The target is the cell filamentation protein Fic from Corynebacterium, or possibly one domain of it.

Target sequence: MGFPSLSGEQLLIIADVFCAEYDVDVADFSALYAAASVTRAQFSGIRVHTPDTVGPALAATIIKLAPLTDRNAEFSEQVLLVYQAYLELFG

The starting design was an 86-residue minibinder: SEKEELAFEIAKSFKKLIKELKKIDPKEGEKFEKEFEKVKKKHPKDPEKLLKVYRKVLKEVAKKTKDKRIVETFLATAVQFRRKIQ

In silico complex, binder last:
Amino acid sequence: MGFPSLSGEQLLIIADVFCAEYDVDVADFSALYAAASVTRAQFSGIRVHTPDTVGPALAATIIKLAPLTDRNAEFSEQVLLVYQAYLELFG
Amino acid sequence: SEKEELAFEIAKSFKKLIKELKKIDPKEGEKFEKEFEKVKKKHPKDPEKLLKVYRKVLKEVAKKTKDKRIVETFLATAVQFRRKIQ
């Protein structure tokens, strides 16, 4: 069963928009790419997350990995909203 | 004012977004550009009404585009505009 995932590059686009608005920076690009991979996570060929759980999981991972210099909690909320809107458009 | 500044920023971003729709579907692009201009003339300092047209165009681009990365930029921007209204 398929629904769209985010690449690290797509998450970086979202981060760039957020960072420009709130005057913060990406501190850890690897953390961004690792967080984005949550949307593709699989166990034995079966995706770990559903359309309902994947957004919250991505947001939680962003908080844990703290990819930005500041405002990671706010960034996680922005990413959740953007990803939910993305799923509505392409899901 | 903050609302006036936000309305200006939405209109500025819309000019970029409508160019993308015009590349894909010129007739729909012209239709929505006229719709946005009518709303801007009637409600020049109302970011909420301008953002409604902005989101309509974004949906059309998302349905028709081959390049989802372009949608991501405009989608992230639209979400930020919405949060500033609230």

The site on the target was largely helical. It offered a nonpolar surface, including I13, V17, L81, V82, Y86, L89 and F90, together with polar Q10 and Q78 and acidic E21 and E77. The binder met it mainly through its fourth helix. All structures and binding effects described here were computed, and none was measured. Each trial made one substitution in the best binder so far, the incumbent, and was judged against it.

## Trial 1: A62I

Put simply, A62I was predicted to make the binder stick far less tightly. A62, on the third helix, had rested against target L89 and F90, whereas the variant had no reliable binding pose. There may have been too little room for a larger, branched side chain.

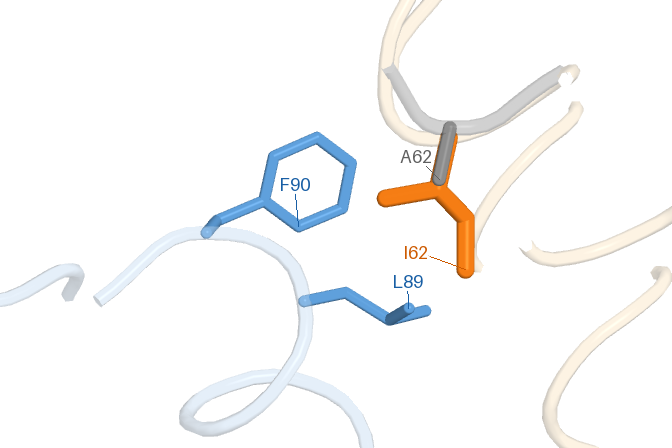
A62I laid onto the earlier pose, with the old side chain gray, the new one orange and target L89 and F90 blue. Dashes in these pictures mark polar contacts in a single prediction; only those that persist from model to model count as bonds in the text.

## Trial 2: Q80F

If Q80F were made, binding would probably be compromised. The glutamine, on the fourth helix, had lain against target V17 and E21. With phenylalanine the binder could not be placed with confidence, perhaps because a rigid ring fitted this spot poorly.

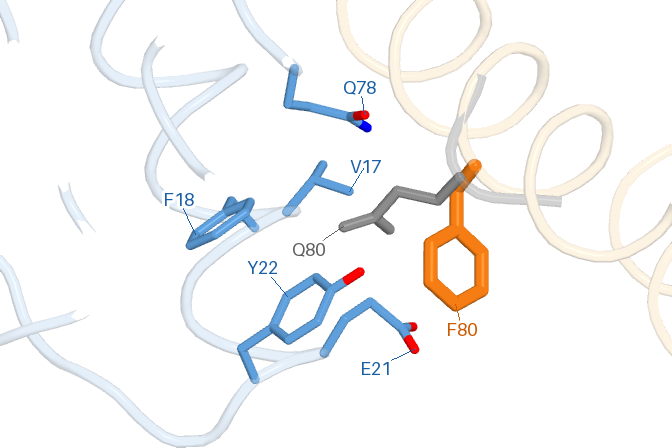
Q80F with target V17, F18, E21 and Y22.

## Trial 3: Q80R

The Q80R substitution decreased the binder's predicted affinity. Arginine did not pair with target E21; the pose shifted, and it met target F90 instead. Binder A62 lost target L89, and binder A76 and R83 lost their hydrogen bonds to target Q78, which may explain the decline.

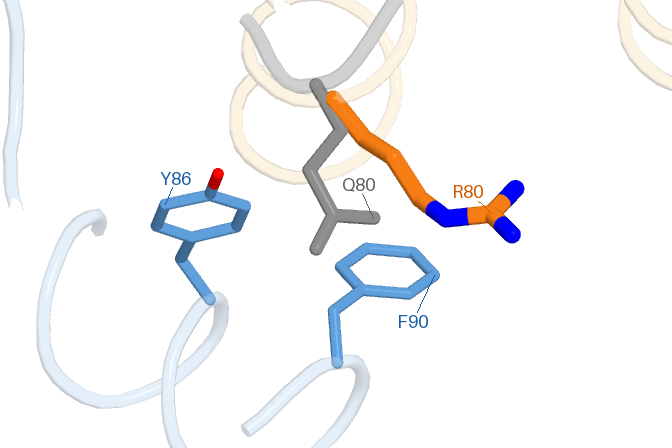
Q80R with target Y86 and F90, the old binder laid onto the new pose.

## Trial 4: R69V

R69V made the modelled binder hold on less tightly. R69, on the fourth helix, had leaned on target I13, and no convincing complex emerged with valine. Although nonpolar, valine may have lacked the reach of arginine's long carbon chain.

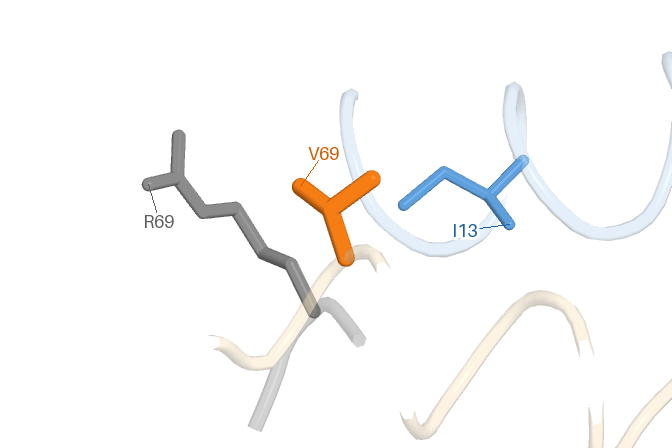
R69V with target I13.

## Trial 5: A76Q

With A76Q, binding would probably be severely compromised. Midway along the fourth helix, A76 had touched target V17 while its backbone hydrogen-bonded to target Q78. The variant had no dependable pose, suggesting that glutamine was too bulky for so close an approach.

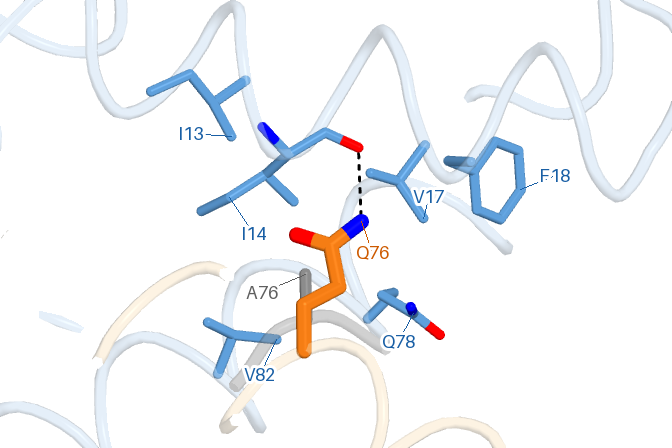
A76Q with target I14, V17, Q78 and V82.

## Trial 6: K68F

The K68F change lowered the computed affinity. K68, early in the fourth helix, had lain against target F90. Two aromatic rings can pack well together, but here the binder's placement became uncertain, so lysine's flexibility or charge may have mattered.

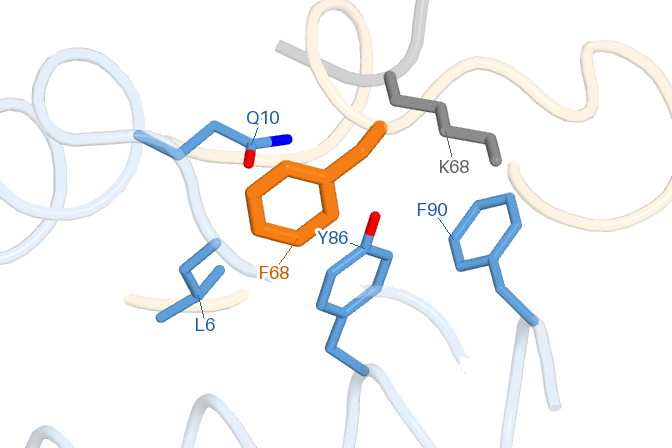
K68F with target Q10, Y86 and F90.

## Trial 7: K84H

Put simply, K84H was predicted to loosen binding greatly. Near the binder's C-terminus, K84 had packed against target E21 and formed a salt bridge with it. Histidine, shorter and mostly uncharged, probably could not replace that pairing, and no trustworthy pose remained.

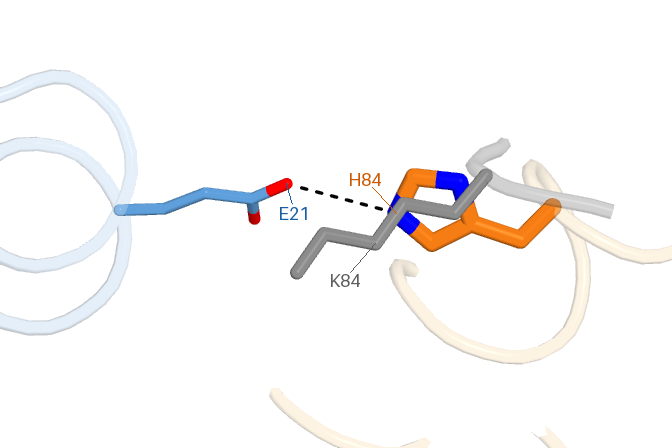
K84H with target E21.

## Trial 8: Q80A

If Q80A were made, binding would probably suffer. The pose moved, and position 80 exchanged target V17 and E21 for Y86. Binder K68 left target F90, and both hydrogen bonds to target Q78 disappeared. Alanine may have been too small to keep the helix seated.

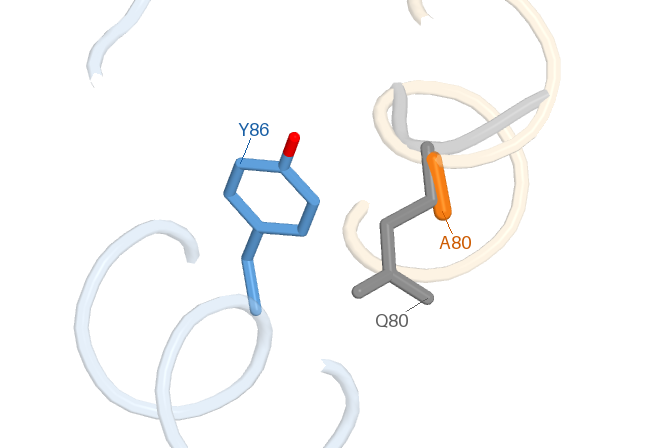
Q80A with target Y86, the old binder laid onto the new pose.

## Trial 9: K68R

The K68R substitution left predicted affinity about the same. Arginine kept the positive charge and the contact with target F90, and added a hydrogen bond to target Y86. That extra bond brought no clear benefit, so the starting design remained the incumbent.

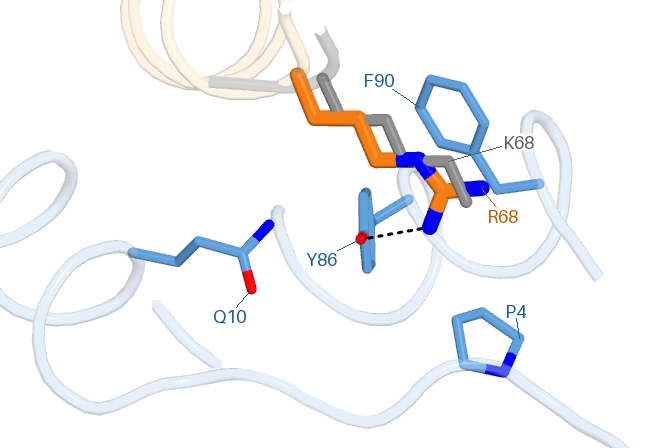
K68R with target Q10, Y86 and F90.

## Trial 10: L75Y

L75Y was expected to make the binder stick less tightly. On the fourth helix, L75 had nestled among target V82, A85, Y86 and L89. Tyrosine left the pose in doubt, plausibly because its larger ring and polar hydroxyl did not suit this hydrophobic pocket.

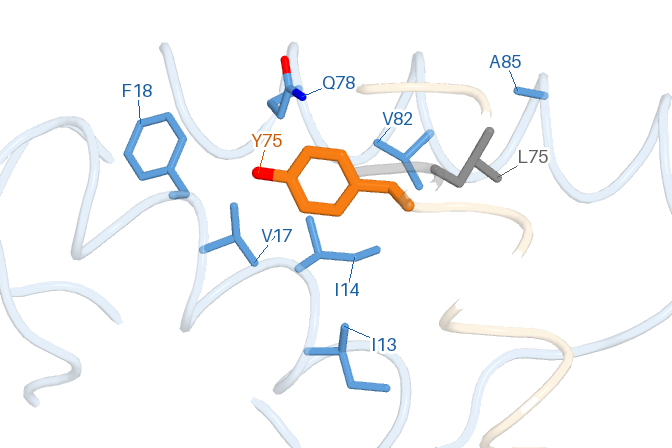
L75Y with target V17, Q78, V82 and A85.

## Trial 11: T73R

If T73R were made, binding would probably be improved. T73, on the fourth helix, had only grazed target I13 and V17. Arginine packed against I13 and formed a salt bridge with target D16, so both length and charge likely helped. Binder E72 also gained a hydrogen bond to target Q10, while binder R69 lost target I13. This variant became the incumbent.

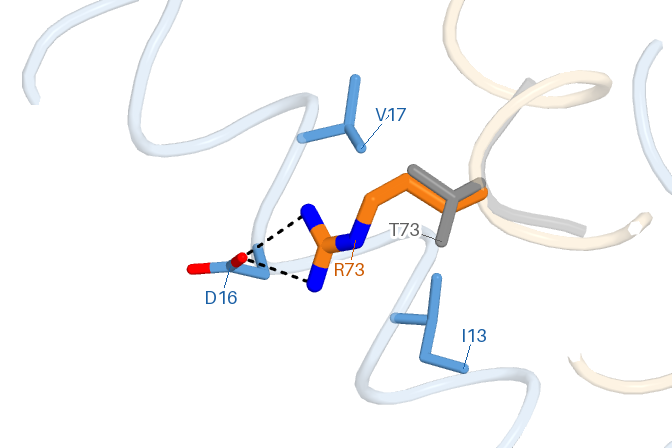
T73R with target I13, D16 and V17.

## Trial 12: L75Y

Made in the binder carrying T73R, the L75Y change sharply decreased predicted affinity. Leucine's contacts with target V82, A85, Y86 and L89 again gave way to an uncertain pose. The added salt bridge apparently could not compensate for disturbing this pocket.

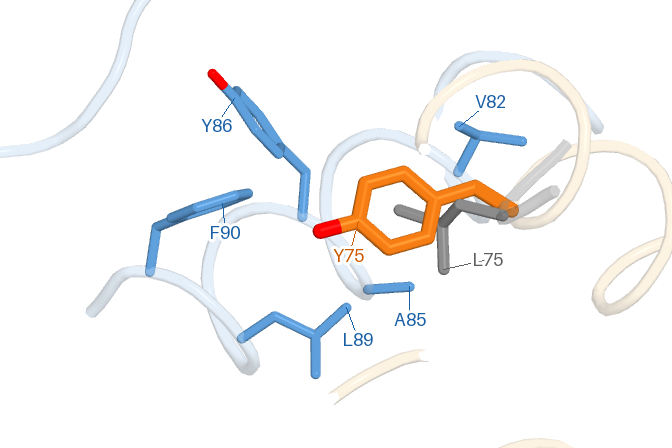
L75Y with target V82, A85, Y86 and L89.

## Trial 13: K68D

In short, K68D weakened the binder's modelled grip. Where lysine had rested on target F90, aspartate only brushed target Q10, Y86 and F90. Binder E72 lost its hydrogen bond to target Q10, though binder R69 regained target I13. Together with K68F and K68R, this suggested a preference for a long, positive side chain.

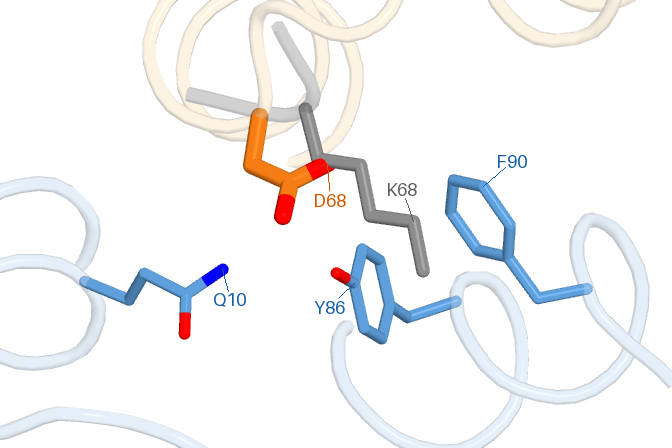
K68D with target Q10, Y86 and F90.

## Trial 14: A76S

With A76S, binding would probably be stronger. Serine kept alanine's contact with target V17 and its backbone hydrogen bond to target Q78, but dropped a contact with target I14. These contacts did not explain the gain, although serine, unlike glutamine, was presumably small enough to fit. A76S joined T73R in the incumbent.

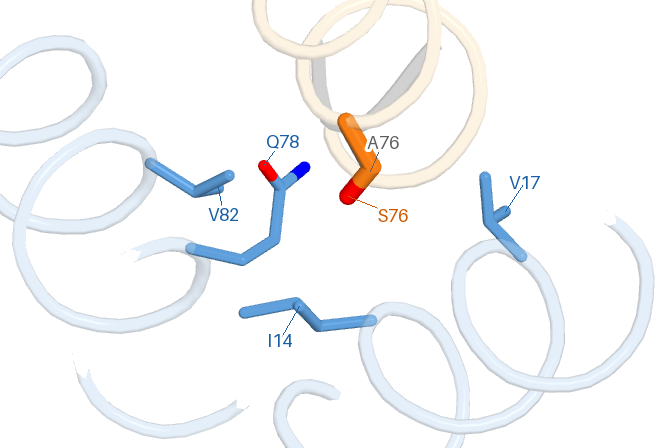
A76S with target I14, V17, Q78 and V82.

## Trial 15: E28K

The E28K substitution did not appreciably alter computed affinity. Neither residue at this position on the second helix made lasting contact with the target, which probably explains why reversing the charge mattered little. It was not kept.

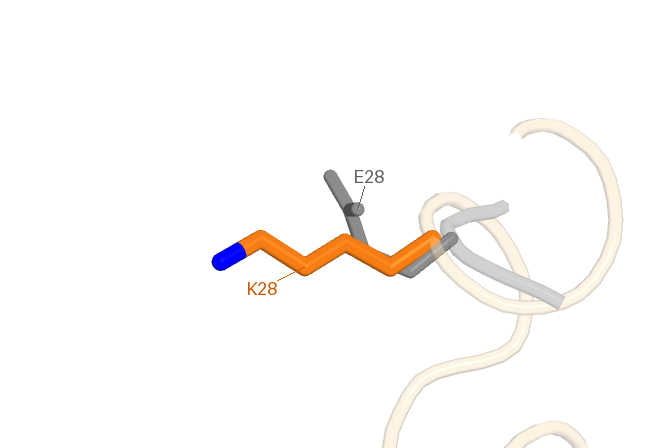
E28K, with no target residue close enough to draw.

## Trial 16: Q80I

Put simply, Q80I was predicted to make the binder stick more tightly. In the incumbent, glutamine had packed only against target E21, whereas isoleucine reached target V17 as well. A medium-sized aliphatic group seemed to fit where phenylalanine, arginine and alanine had not, though those were tried in the starting design. Q80I was carried forward.

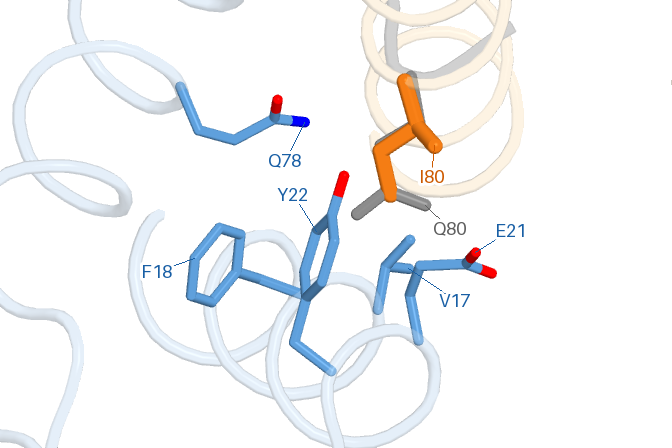
Q80I with target V17, F18, E21 and Y22.

## Trial 17: K3E

If K3E were made, binding would probably be much the same. This position on the first helix had no consistent contact with the target as either lysine or glutamate, and the incumbent stayed as it was.

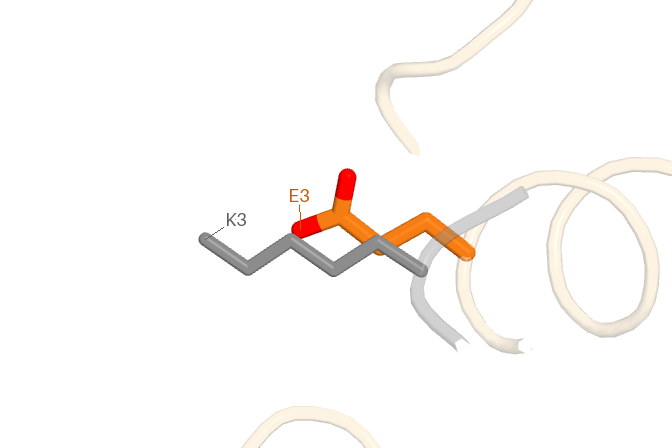
K3E, with no target residue near enough to show.

## Trial 18: R83H

The R83H change reduced predicted affinity. Late in the fourth helix, R83 had formed a salt bridge with target E77, hydrogen-bonded to target Q78 and the backbone of E74, and packed against target E77, Q78 and L81. Histidine merely skimmed target Y22, probably lacking the length and charge to sustain that network.

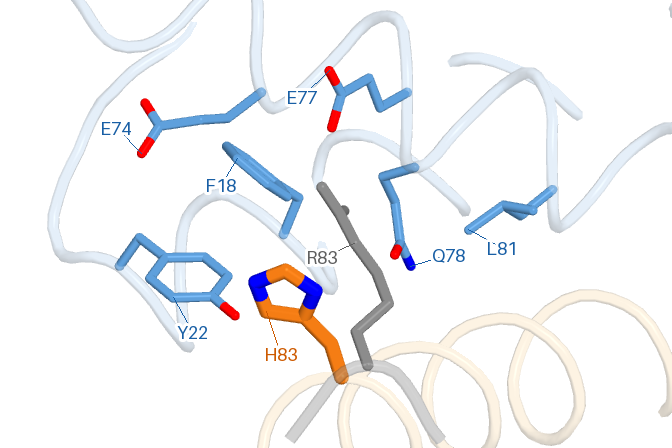
R83H with target Y22, E74, E77, Q78 and L81.

## Trial 19: E72L

E72L made the modelled binder hold on more tightly. On the fourth helix, glutamate had touched target Q10, I13 and I14. Leucine kept Q10 and I14 and traded I13 for target Y86, which binder K68 now also reached. A hydrophobic side chain likely suited these mostly nonpolar neighbours better than a charged one. The substitution was kept.

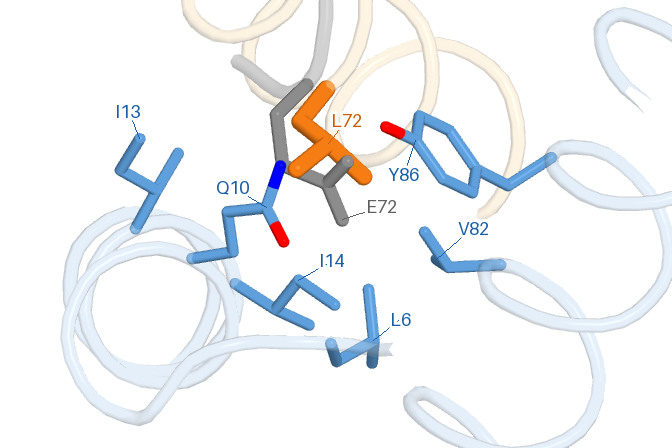
E72L with target Q10, I13, I14 and Y86.

## The final design

The best design was E72L + T73R + A76S + Q80I. It was predicted to bind far better than the starting design, and its interface was modelled with confidence.

Final sequence: SEKEELAFEIAKSFKKLIKELKKIDPKEGEKFEKEFEKVKKKHPKDPEKLLKVYRKVLKEVAKKTKDKRIVLRFLSTAVIFRRKIQ

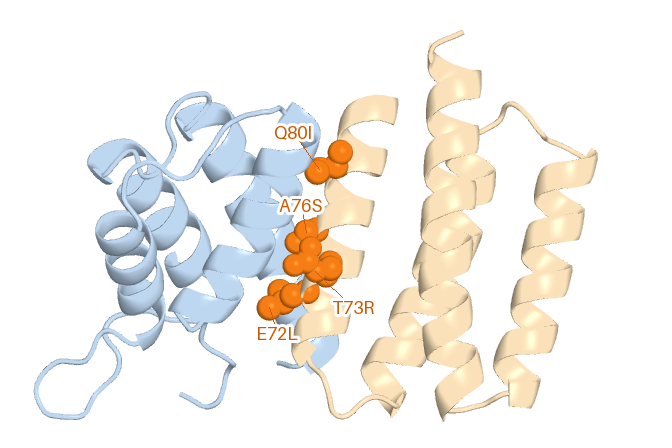
The final complex, with the target pale blue, the binder pale orange and the side chains of E72L + T73R + A76S + Q80I as orange spheres.

## What this target wants

The predictions favored a fourth helix that presents aliphatic side chains to the target's nonpolar surface. Binder L75 sat among target V82, A85, Y86 and L89, with binder L72 against target I14 and Y86 and binder I80 against target V17. Binder V71 and V79 added packing but were never varied. Small residues were preferred at two binder positions: alanine at 62, and serine or, less favorably, alanine at 76.

Around this core, the predictions favored long, positive side chains. Binder R73, R83 and K84 paired with target D16, E77 and E21, respectively. Lysine or arginine at binder position 68 covered target F90, and binder R69 lay against target I13.

The changes to avoid, by the same predictions, were extra bulk at binder positions 62 and 76, aromatic rings at 68, 75 and 80, arginine or alanine at 80, and shorter, neutral or acidic replacements at 68, 69, 83 and 84. The two charge reversals away from the interface offered no clear predicted benefit.